Researcher: What surface does this nanobody cover? Its target is a glycosyltransferase from Pseudomonadota.

Target sequence: MVFPADGHIAVFTKPPVPGLVKTRLVAALGAHGAAAMHEHLLVRTLRTVTGTGASASLWIAGDTADAALRACTDEFALPVHRQTGDDLGQRMAAALRASLGTYRRVLLIGSDCPVLTTAHLHEAADRLDHDTPAVFIPAEDGGYVLVGVFATPDEHLATLLHAAFHDIPWSTAHVMRITRERLAAARVHWAELPPLWDIDRPEDLTRLRDTLR

Starting nanobody: EVQLVESGGGLVQPGGSLRLSCAASGRTDDDLNMAWFRQAPGQEREFVAGIISEFGIKLYADSVRGRFTNSRDNSKNTLYLQMNSLRAEDTAVYYCAAGNGFNVDEWIRSGAWAYWGQGTLVTVSS

A model of the two together, with the target as the first chain:
């Protein structure tokens, strides 16, 4: 399966700094263990992304020159950008708008989902077209692990990005529900794939162990 | 009781490569974390690399990151250290260590590890 030539995958992450990543795992793993888990998941994600053969880029919340970040990401030879915007919604909208200047299908993903596959990425890209300009893979915790956008005329794109990303209560269980409500109110069509899950809390470690077996 | 036996040390030129092995035997399980330490003459033992066995998550000292790769073959209870781009300062006796602790912040301390091998000498010299 070949990823669309007009498609792009933007990966959002932050440097694996002990004490600043996976903080809910620090009691279980220590600050360095939690940072190593973050790095492990990031590298796993980048292997999946590059395994599609797609154009891809890395978008950093924080220091793009961080030594630990470069040590684990340089082998993938991806363009590196700094996330810009006051909240997660603004940062995602900015990255999507920048990438849609060159690509017609843009997927945006985090680095915390250990079960995201090349098949998920291909299917998400395939769902995007003029009639269905948005796609999501929901997360079981009430957010999503992937959002994708199809290039539409500027006024339609502005409506979509505002509905999807403006004034969303990020980091809550209500993110996907409110996003659906906003898109419906804006008359924006979207598709969803079945939900996946992220590593965030200690109970997720048991599930990860079972997955890696 | 866990027994650890290192092998694969030797003499290599700068820029060269070596692969160390640590065979574990006795009472072992999937939760036994393993690590490599090294000790140069006149220095204290220093942490080189470790693995959280339950998840296969690998950690490295900054001085070896990008050059050394840690891995474990659970079917053989063997820990490996692939050392590439070797430098003179990598010259040391390399030790395998094992223990059950999960708190990785304590791993740099040799006292955090219950079981130790006898060591294998790596010499990097032109």
């Amino acid at each position: 399966m070949v990823f669309p030539a007009d498609g792009h995958i933007a990966v959002f992450t932050k440097p694996p700094v002990p004490g600043l990543v996976k903080t809910r795992l620090v009691a279980a793993l220590g600050a360095h263990g939690a940072a190593a888990m973050h790095e492990h998941l990031l590298v796993r994600t980048l292997r999946t992304v590059t395994g599609t053969g797609a154009s891809a880029s890395l978008w950093i919340a924080g220091d793009t020159a961080d030594a630990a970040l470069r040590a684990c990401t340089d082998e993938f030879a991806l363009p590196v950008h700094r996330q810009t915007g006051d909240d997660l919604g603004q940062r995602m909208a900015a990255a999507l708008r920048a990438s849609l200047g060159t690509y017609r299908r843009v997927l945006l993903i985090g680095s915390d989902c250990p079960v995201l596959t090349t098949a998920h990425l291909h299917e998400a890209a395939d769902r995007l077209d003029h009639d269905t300009p948005a796609v999501f893979i929901p997360a079981e915790d009430g957010g999503y692990v992937l959002v994708g956008v199809f290039a539409t005329p500027d006024e339609h794109l502005a409506t979509l990005l505002h509905a999807a990303f403006h004034d969303i209560p990020w980091s809550t269980a209500h993110v996907m529900r409110i996003t659906r409500e906003r898109l419906a109110a804006a008359r924006v069509h979207w598709a969803e794939l079945p939900p996946l899950w992220d590593i965030d809390r200690p109970e997720d470690l048991t599930r990860l162990r079972d997955t890696l077996r | 009781e866990v027994q650890l036996v290192e092998s694969g040390g030797g003499l290599v030129q700068p820029g060269g490569s070596l692969r160390l092995s640590c065979a574990a035997s006795g009472r072992t399980d999937d939760d036994l974390n393993m690590a490599w330490f090294r000790q140069a003459p006149g220095q204290e033992r220093e942490f080189v690399a470790g693995i959280i066995s339950e998840f296969g998550i690998k950690l490295y000292a900054d001085s070896v990151r990008g050059r050394f790769t840690n891995s474990r073959d659970n079917s053989k209870n063997t820990l490996y250290l692939q050392m590439n781009s070797l430098r003179a300062e990598d010259t040391a006796v390399y030790y395998c260590a094992a223990g059950n602790g999960f708190n990785v912040d304590e791993w740099i301390r040799s006292g955090a590890w219950a079981y130790w091998g006898q060591g294998t000498l790596v010499t990097v010299s032109s």

Modeller: A mostly helical patch, formed chiefly by target residues Leu29 to His40 and a stretch around Arg209. Every structure and binding verdict here comes from computation, with no measurement behind it. Numbering is sequential along each chain, not by an antibody scheme.

The binder's CDR2 sets Phe55, Ile57 and Leu59 against largely nonpolar surface, while its CDR3 meets target residues Leu29 to Gly33. Binder Glu54 forms a salt bridge with target Arg209, and framework Arg65 forms one with target Glu39. Each mutant is made from the best design so far, the baseline, and compared with it.

Researcher: Which better describes the I57L, D105A mutant: a stronger binder than the baseline, or a weaker one?

Modeller: A much weaker one, by prediction. Binder Asp105 hydrogen-bonds to target His32 and the backbone of Ala31 and His32, which alanine's side chain cannot do. That may be the cost, but the mutant has no reliable pose, and I57L could contribute.

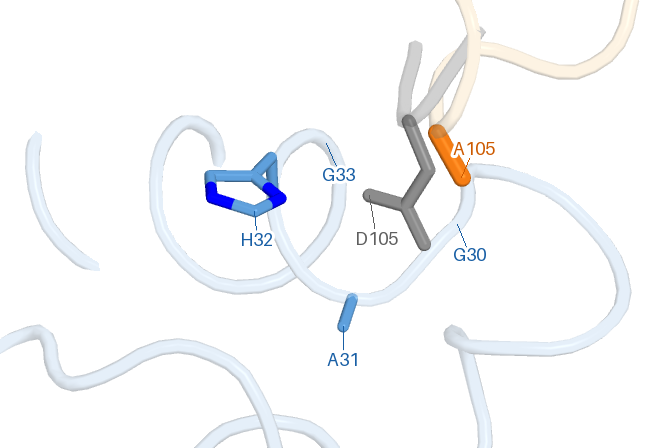
D105A overlaid on the baseline pose near target Gly30 to Gly33, with the old side chain gray, the new one orange and target residues blue. Only one of the repeated predictions is pictured each time, with dashes for its possible hydrogen bonds; only those that persist from model to model count as bonds in the text.

Researcher: I need a binder at least as good as the baseline. Does L59I, N103Y, D105F clear that bar?

Modeller: No, it is predicted to fall far short. In the baseline, binder Leu59 rests on target Ala36, and binder Asn103 grazes target Leu29 and Gly30. The new contacts are uncertain, though phenylalanine cannot supply the aspartate's hydrogen bonds.

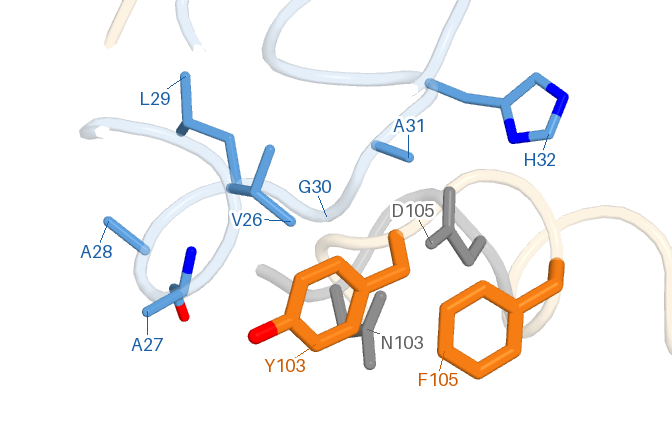
D105F and N103Y overlaid on the baseline pose, beside target Val26 to His32.

Researcher: What is your best estimate: does I57W with F102I strengthen, weaken or preserve binding?

Modeller: Weakens, by this prediction. Binder Ile57 fits against target Ala36, Met37 and His40, where tryptophan may be too bulky. Binder Phe102 also gives up the ring that meets target Leu29, and neither replacement can be placed with confidence.

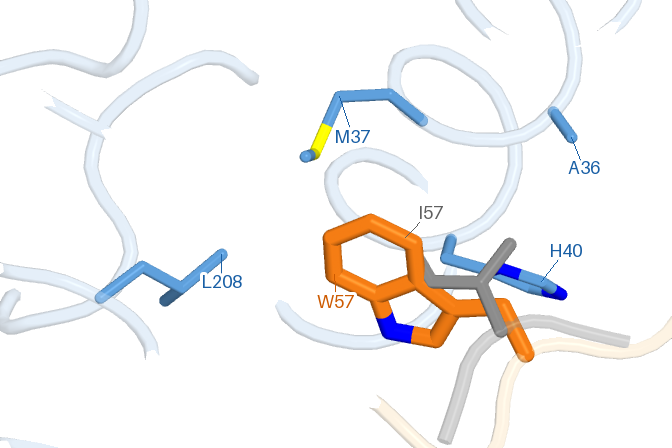
I57W beside target Ala36, Met37, His40 and Leu208.

Researcher: Your verdict on F55L with D105T: a help, a hindrance, or neither?

Modeller: A predicted hindrance. Binder Phe55 lies among target Met37, Leu205, Leu208 and Arg209. Leucine keeps its nonpolar character, while threonine removes the charge at binder position 105. The mutant's pose is unresolved, and the two effects cannot be separated.

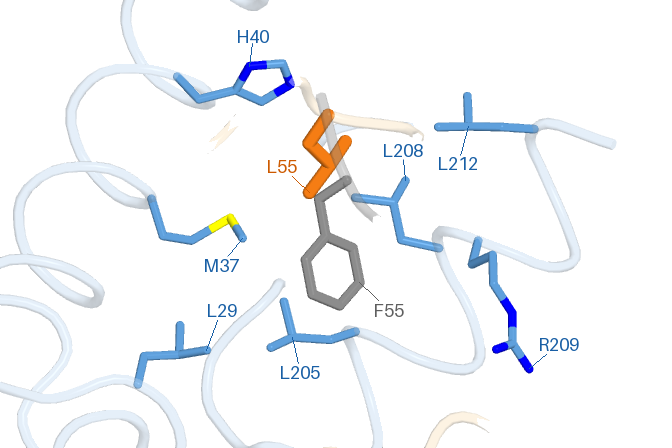
F55L with target residues including Met37, Leu205, Leu208 and Arg209.

Researcher: Tell me whether F55L, I57T and D105E leave binding better or worse than the baseline.

Modeller: Far worse, as modelled, with no dependable pose. Threonine brings a hydroxyl to a position facing target Met37. Glutamate keeps the charge of binder Asp105, but its extra length may misplace the hydrogen bonds.

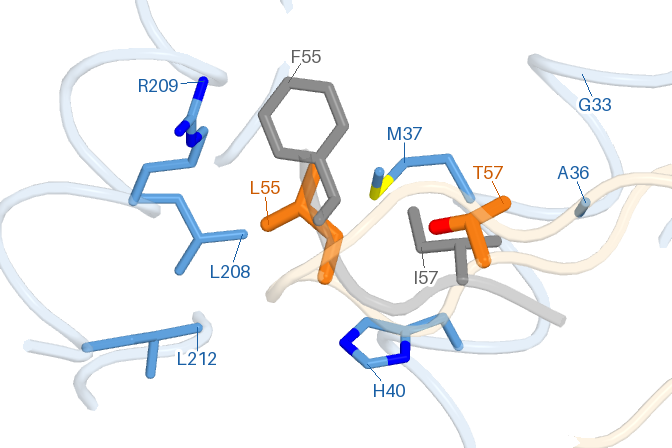
F55L and I57T near target Ala36, Met37, His40 and Leu208.

Researcher: Is binding gained or reduced with E54Q, F55Y and N103F?

Modeller: Greatly reduced, in the prediction. Glutamine cannot keep the salt bridge to target Arg209, tyrosine adds a hydroxyl near the target's leucines, and phenylalanine enlarges a marginal contact residue. Without a trustworthy pose, these remain possible causes only.

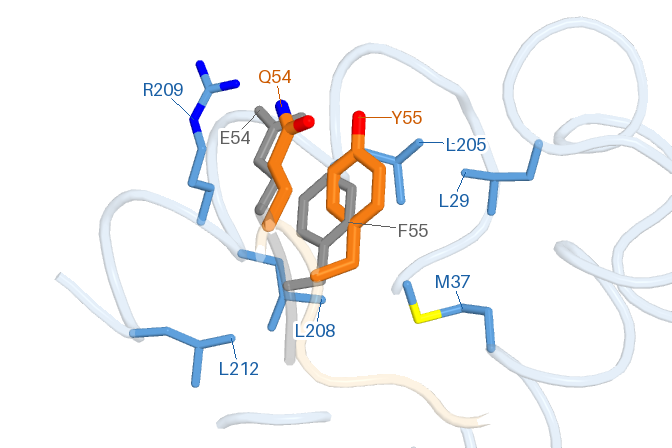
F55Y and E54Q near target Leu205, Leu208, Arg209 and Leu212.

Researcher: Is F55Q alone a stronger binder than the baseline, or a weaker one?

Modeller: A far weaker one, by computation. Glutamine's placement is uncertain, but this single mutation shows that binder position 55 matters. A polar amide probably suits target Met37, Leu205 and Leu208 much less than a nonpolar ring does.

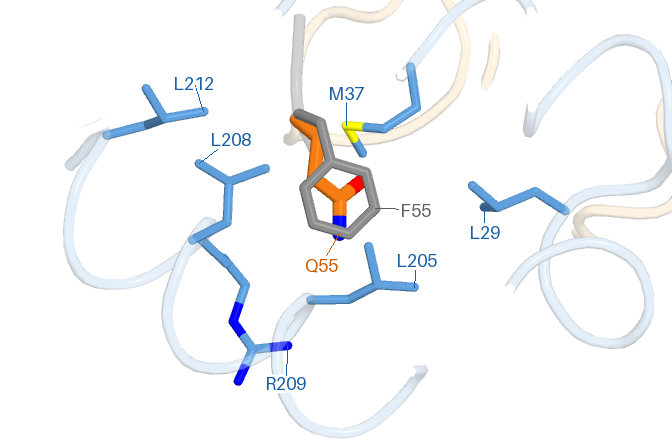
F55Q overlaid on the baseline pose, among target Met37, Leu205, Leu208 and Arg209.

Researcher: Does the I57W, L59K, N103Q mutant at least match the baseline?

Modeller: No, its predicted binding falls well short. The two aliphatic binder residues covering target Ala36 become a large ring and a charged chain. Crowding or buried charge could be responsible, although no clear pose emerges to support either.

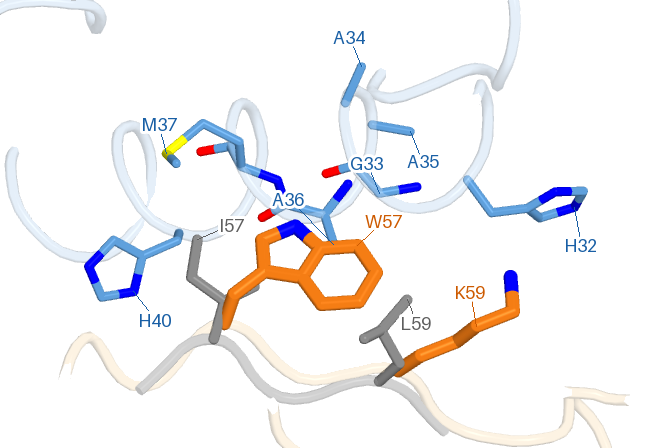
I57W and L59K overlaid on the baseline pose, along target His32 to Met37 and His40.

Researcher: Would you estimate that F55N strengthens, weakens or preserves binding?

Modeller: Weakens it sharply, by this computed estimate. Like glutamine, asparagine offers an amide to a hydrophobic patch and yields no settled pose. Burying an amide without hydrogen-bond partners is costly, which could explain both results.

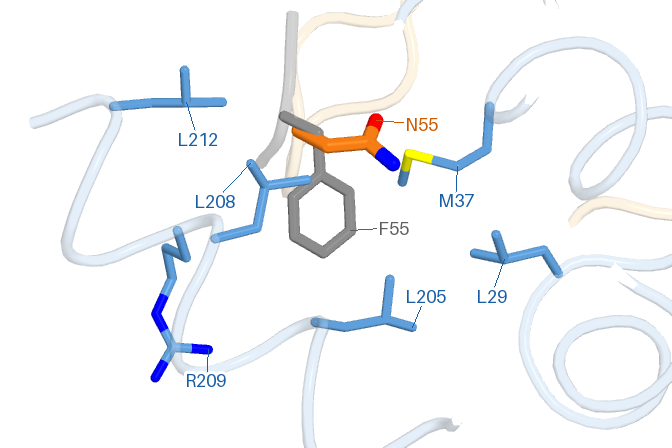
F55N overlaid on the baseline pose, near target Met37, Leu205, Leu208 and Leu212.

Researcher: Is F55V with D105F a help, a hindrance, or neither?

Modeller: A large hindrance, as predicted here. Valine is nonpolar but may be too short to reach the target's leucines, and D105F removes the carboxylate that bonds to target Ala31 and His32. Where the new side chains sit is unclear.

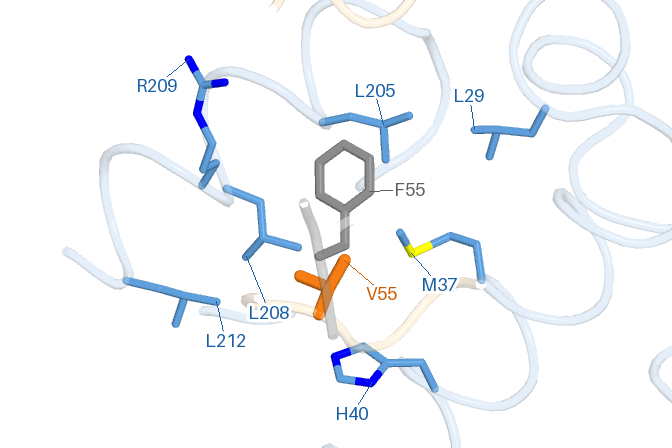
F55V with target residues including Met37, His40, Leu205 and Leu208.

Researcher: Do I57L, L59F and N103T leave the nanobody binding better or worse?

Modeller: Much worse, in the model. Both CDR2 mutations keep nonpolar side chains at positions facing target Ala36, so shape may be the trouble. The pose is too doubtful to tell, or to rule out N103T.

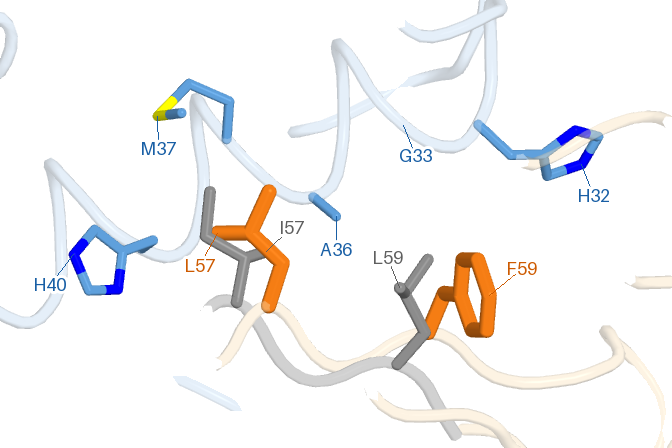
I57L and L59F beside target His32, Gly33, Ala36, Met37 and His40.

Researcher: With F102E and I108F, is binding gained or reduced?

Modeller: Predicted binding is gained by a wide margin, and this mutant becomes the baseline. Binder Ile108 has no consistent target contact, whereas Phe108 lies against target His32, a plausible partner for an aromatic ring. Binder Glu102 only brushes target Ala28 and Leu29, giving up phenylalanine's packing. The new ring contact may explain the gain, but neither mutation is tested alone.

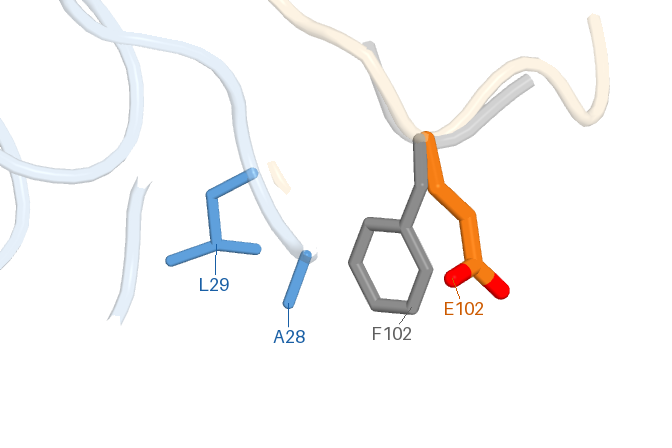
F102E beside target Ala28 and Leu29.

Researcher: Which describes F55L, I57L, V104M on that baseline: a stronger binder or a weaker one?

Modeller: A stronger one, by prediction, so all three mutations carry forward. Binder Met104 keeps valine's backbone hydrogen bond to target Leu29 and its contacts with His32 and Gly33, and also reaches Ala36, which binder Leu59 leaves. Binder Leu55 retains only target Leu208 and Arg209, while binder Leu57 holds target Met37 and His40.

Elsewhere, binder Glu54 gains a salt bridge to target Arg213, binder Glu102 gains one to target Arg209, and binder Asn103 settles against target Leu29. These additions may outweigh the lost packing. F55L and I57L both appear in earlier losing mutants, so a combination's result need not apply to each member.

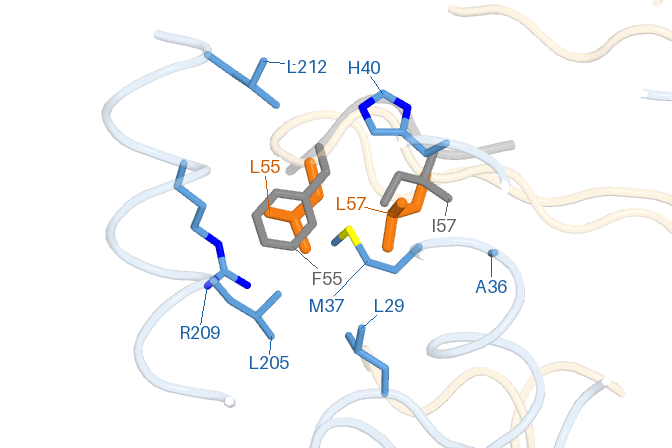
F55L and I57L near target Ala36, Met37, His40, Leu205 and Arg209.

Researcher: The bar is now that baseline. Does L55Y, M104L, G111D clear it?

Modeller: No, it is computed to fall far short. Binder Tyr55 meets target Leu205 instead of Leu208 and Arg209, and binder Leu104 keeps the backbone bond but misses target Ala36. The bridge to target Arg213 and binder Asn103's packing also disappear. Binder position 111 makes no lasting contact either way, so the other mutations seem likelier causes.

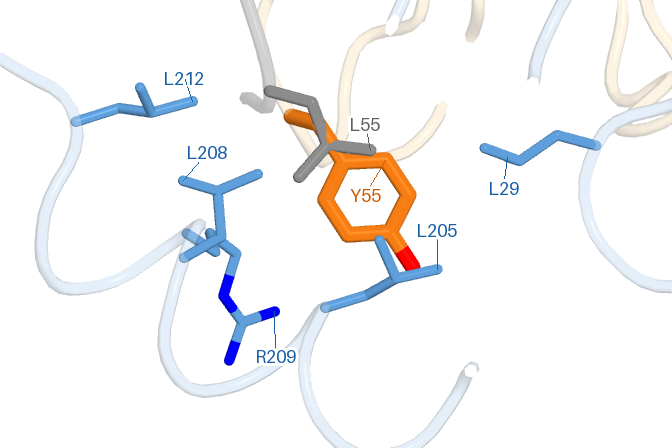
L55Y among target Leu29, Leu205, Leu208, Arg209 and Leu212.

Researcher: What is your estimate for E54L, L55Y and L59Y: is binding strengthened, weakened or preserved?

Modeller: Greatly weakened, by this prediction. Binder Leu54 cannot form salt bridges with target Arg209 and Arg213, and binder Tyr55 loses target Leu208. Binder Tyr59 adds a hydrogen bond to target His32, apparently without compensating. Every mutant carrying Tyr55 fares badly, though always alongside other mutations.

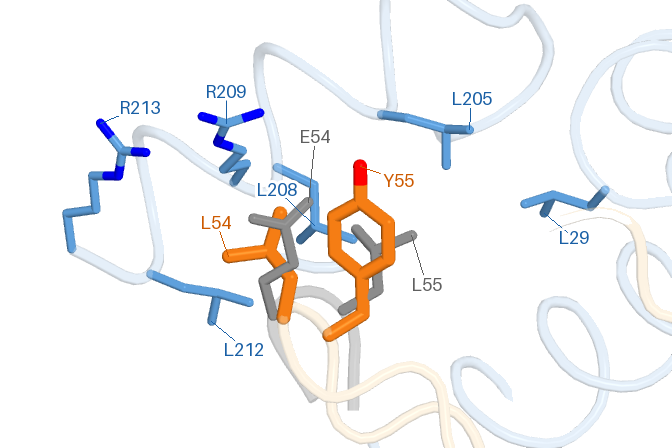
L55Y and E54L near target Leu205, Leu208, Arg209 and Arg213.

Researcher: Could you give me your verdict on E102D with N103D: help, hindrance or neither?

Modeller: A major hindrance, as modelled. Binder Asp102 loses the salt bridge to target Arg209, probably because it is a carbon shorter than glutamate. Binder Asp103 merely skims target Leu29, where asparagine sits closely. Either loss could matter.

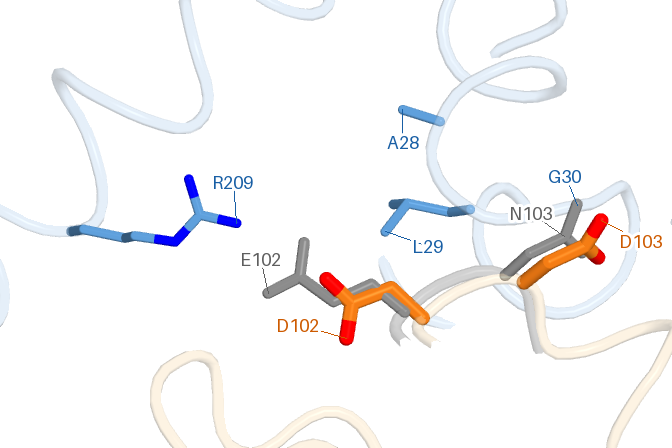
N103D and E102D beside target Ala28, Leu29, Gly30 and Arg209.

Researcher: Tell me whether E54I leaves binding better or worse than the baseline.

Modeller: Neither; predicted binding looks about equal, and the baseline keeps Glu54. Isoleucine still leans on target Arg209 but loses the salt bridges to it and Arg213. Those bridges seem dispensable, perhaps because nonpolar contact with arginine's long chain serves as well. Their loss is therefore a doubtful explanation for the E54L combination's result.

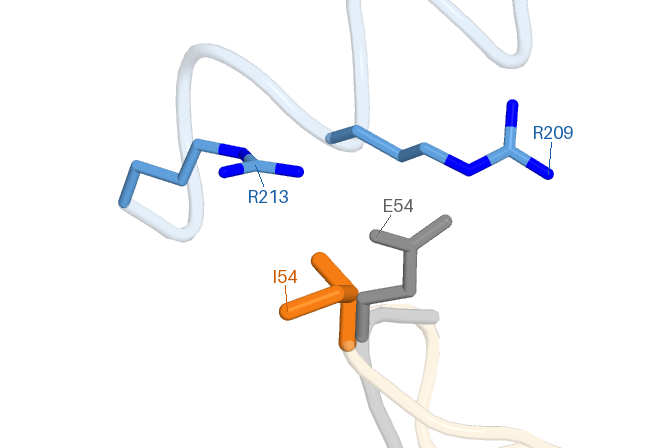
E54I beside target Arg209 and Arg213.

Researcher: Is binding gained or reduced with I52L?

Modeller: Gained, in the prediction, and the mutation is kept. Binder residue 52, in CDR2, hardly reaches target Leu29 before or after. Binder Glu54 loses its packing against target Arg209 and its bridge to Arg213, and binder Asn103 loosens from target Leu29. The contacts do not explain this improvement.

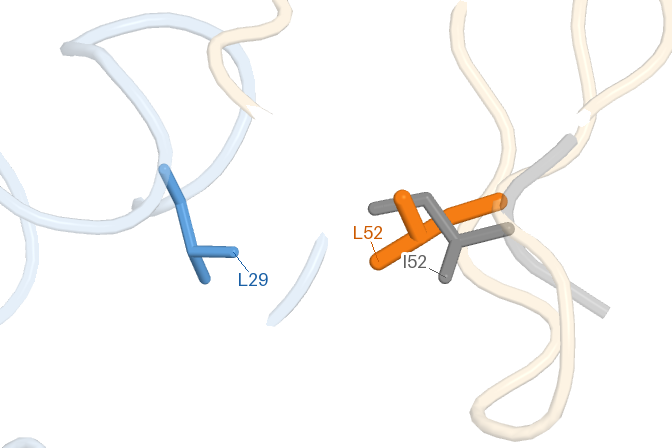
I52L beside target Leu29.

Researcher: Which design is best overall?

Modeller: The one carrying I52L, F55L, I57L, F102E, V104M and I108F. It is predicted to bind far better than the starting nanobody, with a confidently modelled interface.

Final sequence: EVQLVESGGGLVQPGGSLRLSCAASGRTDDDLNMAWFRQAPGQEREFVAGILSELGLKLYADSVRGRFTNSRDNSKNTLYLQMNSLRAEDTAVYYCAAGNGENMDEWFRSGAWAYWGQGTLVTVSS

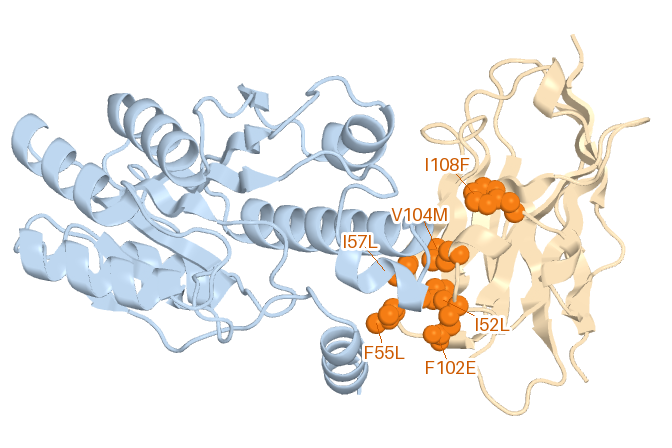
The whole final complex, with the target pale blue, the binder pale orange and side chains that differ from the start as orange spheres.

Researcher: What does this target want from a binder?

Modeller: The predictions favor nonpolar CDR2 side chains of moderate size: Leu55 against target Leu208 and Arg209, Leu57 against target Ala36, Met37 and His40, and Leu59 against target His32. They also prefer leucine at binder position 52, for no evident reason.

In CDR3, they favor Glu102 reaching target Arg209 together with Phe108 on target His32, and Met104 lying over target His32 and Gly33 while its backbone bonds to Leu29. These all arrive in combinations, so individual credit is uncertain. Binder Asp105 looks worth keeping for its hydrogen bonds at the start of the target helix, since every mutant replacing it loses, though none changes it alone. Framework Arg65 retains its bridge to target Glu39 but is untested, while binder position 54 accepts glutamate or isoleucine.

The predictions most clearly disfavor polar amides at binder position 55. On the weaker evidence of combined mutations, they also argue against tyrosine there, tryptophan at 57, and paired aspartates at 102 and 103.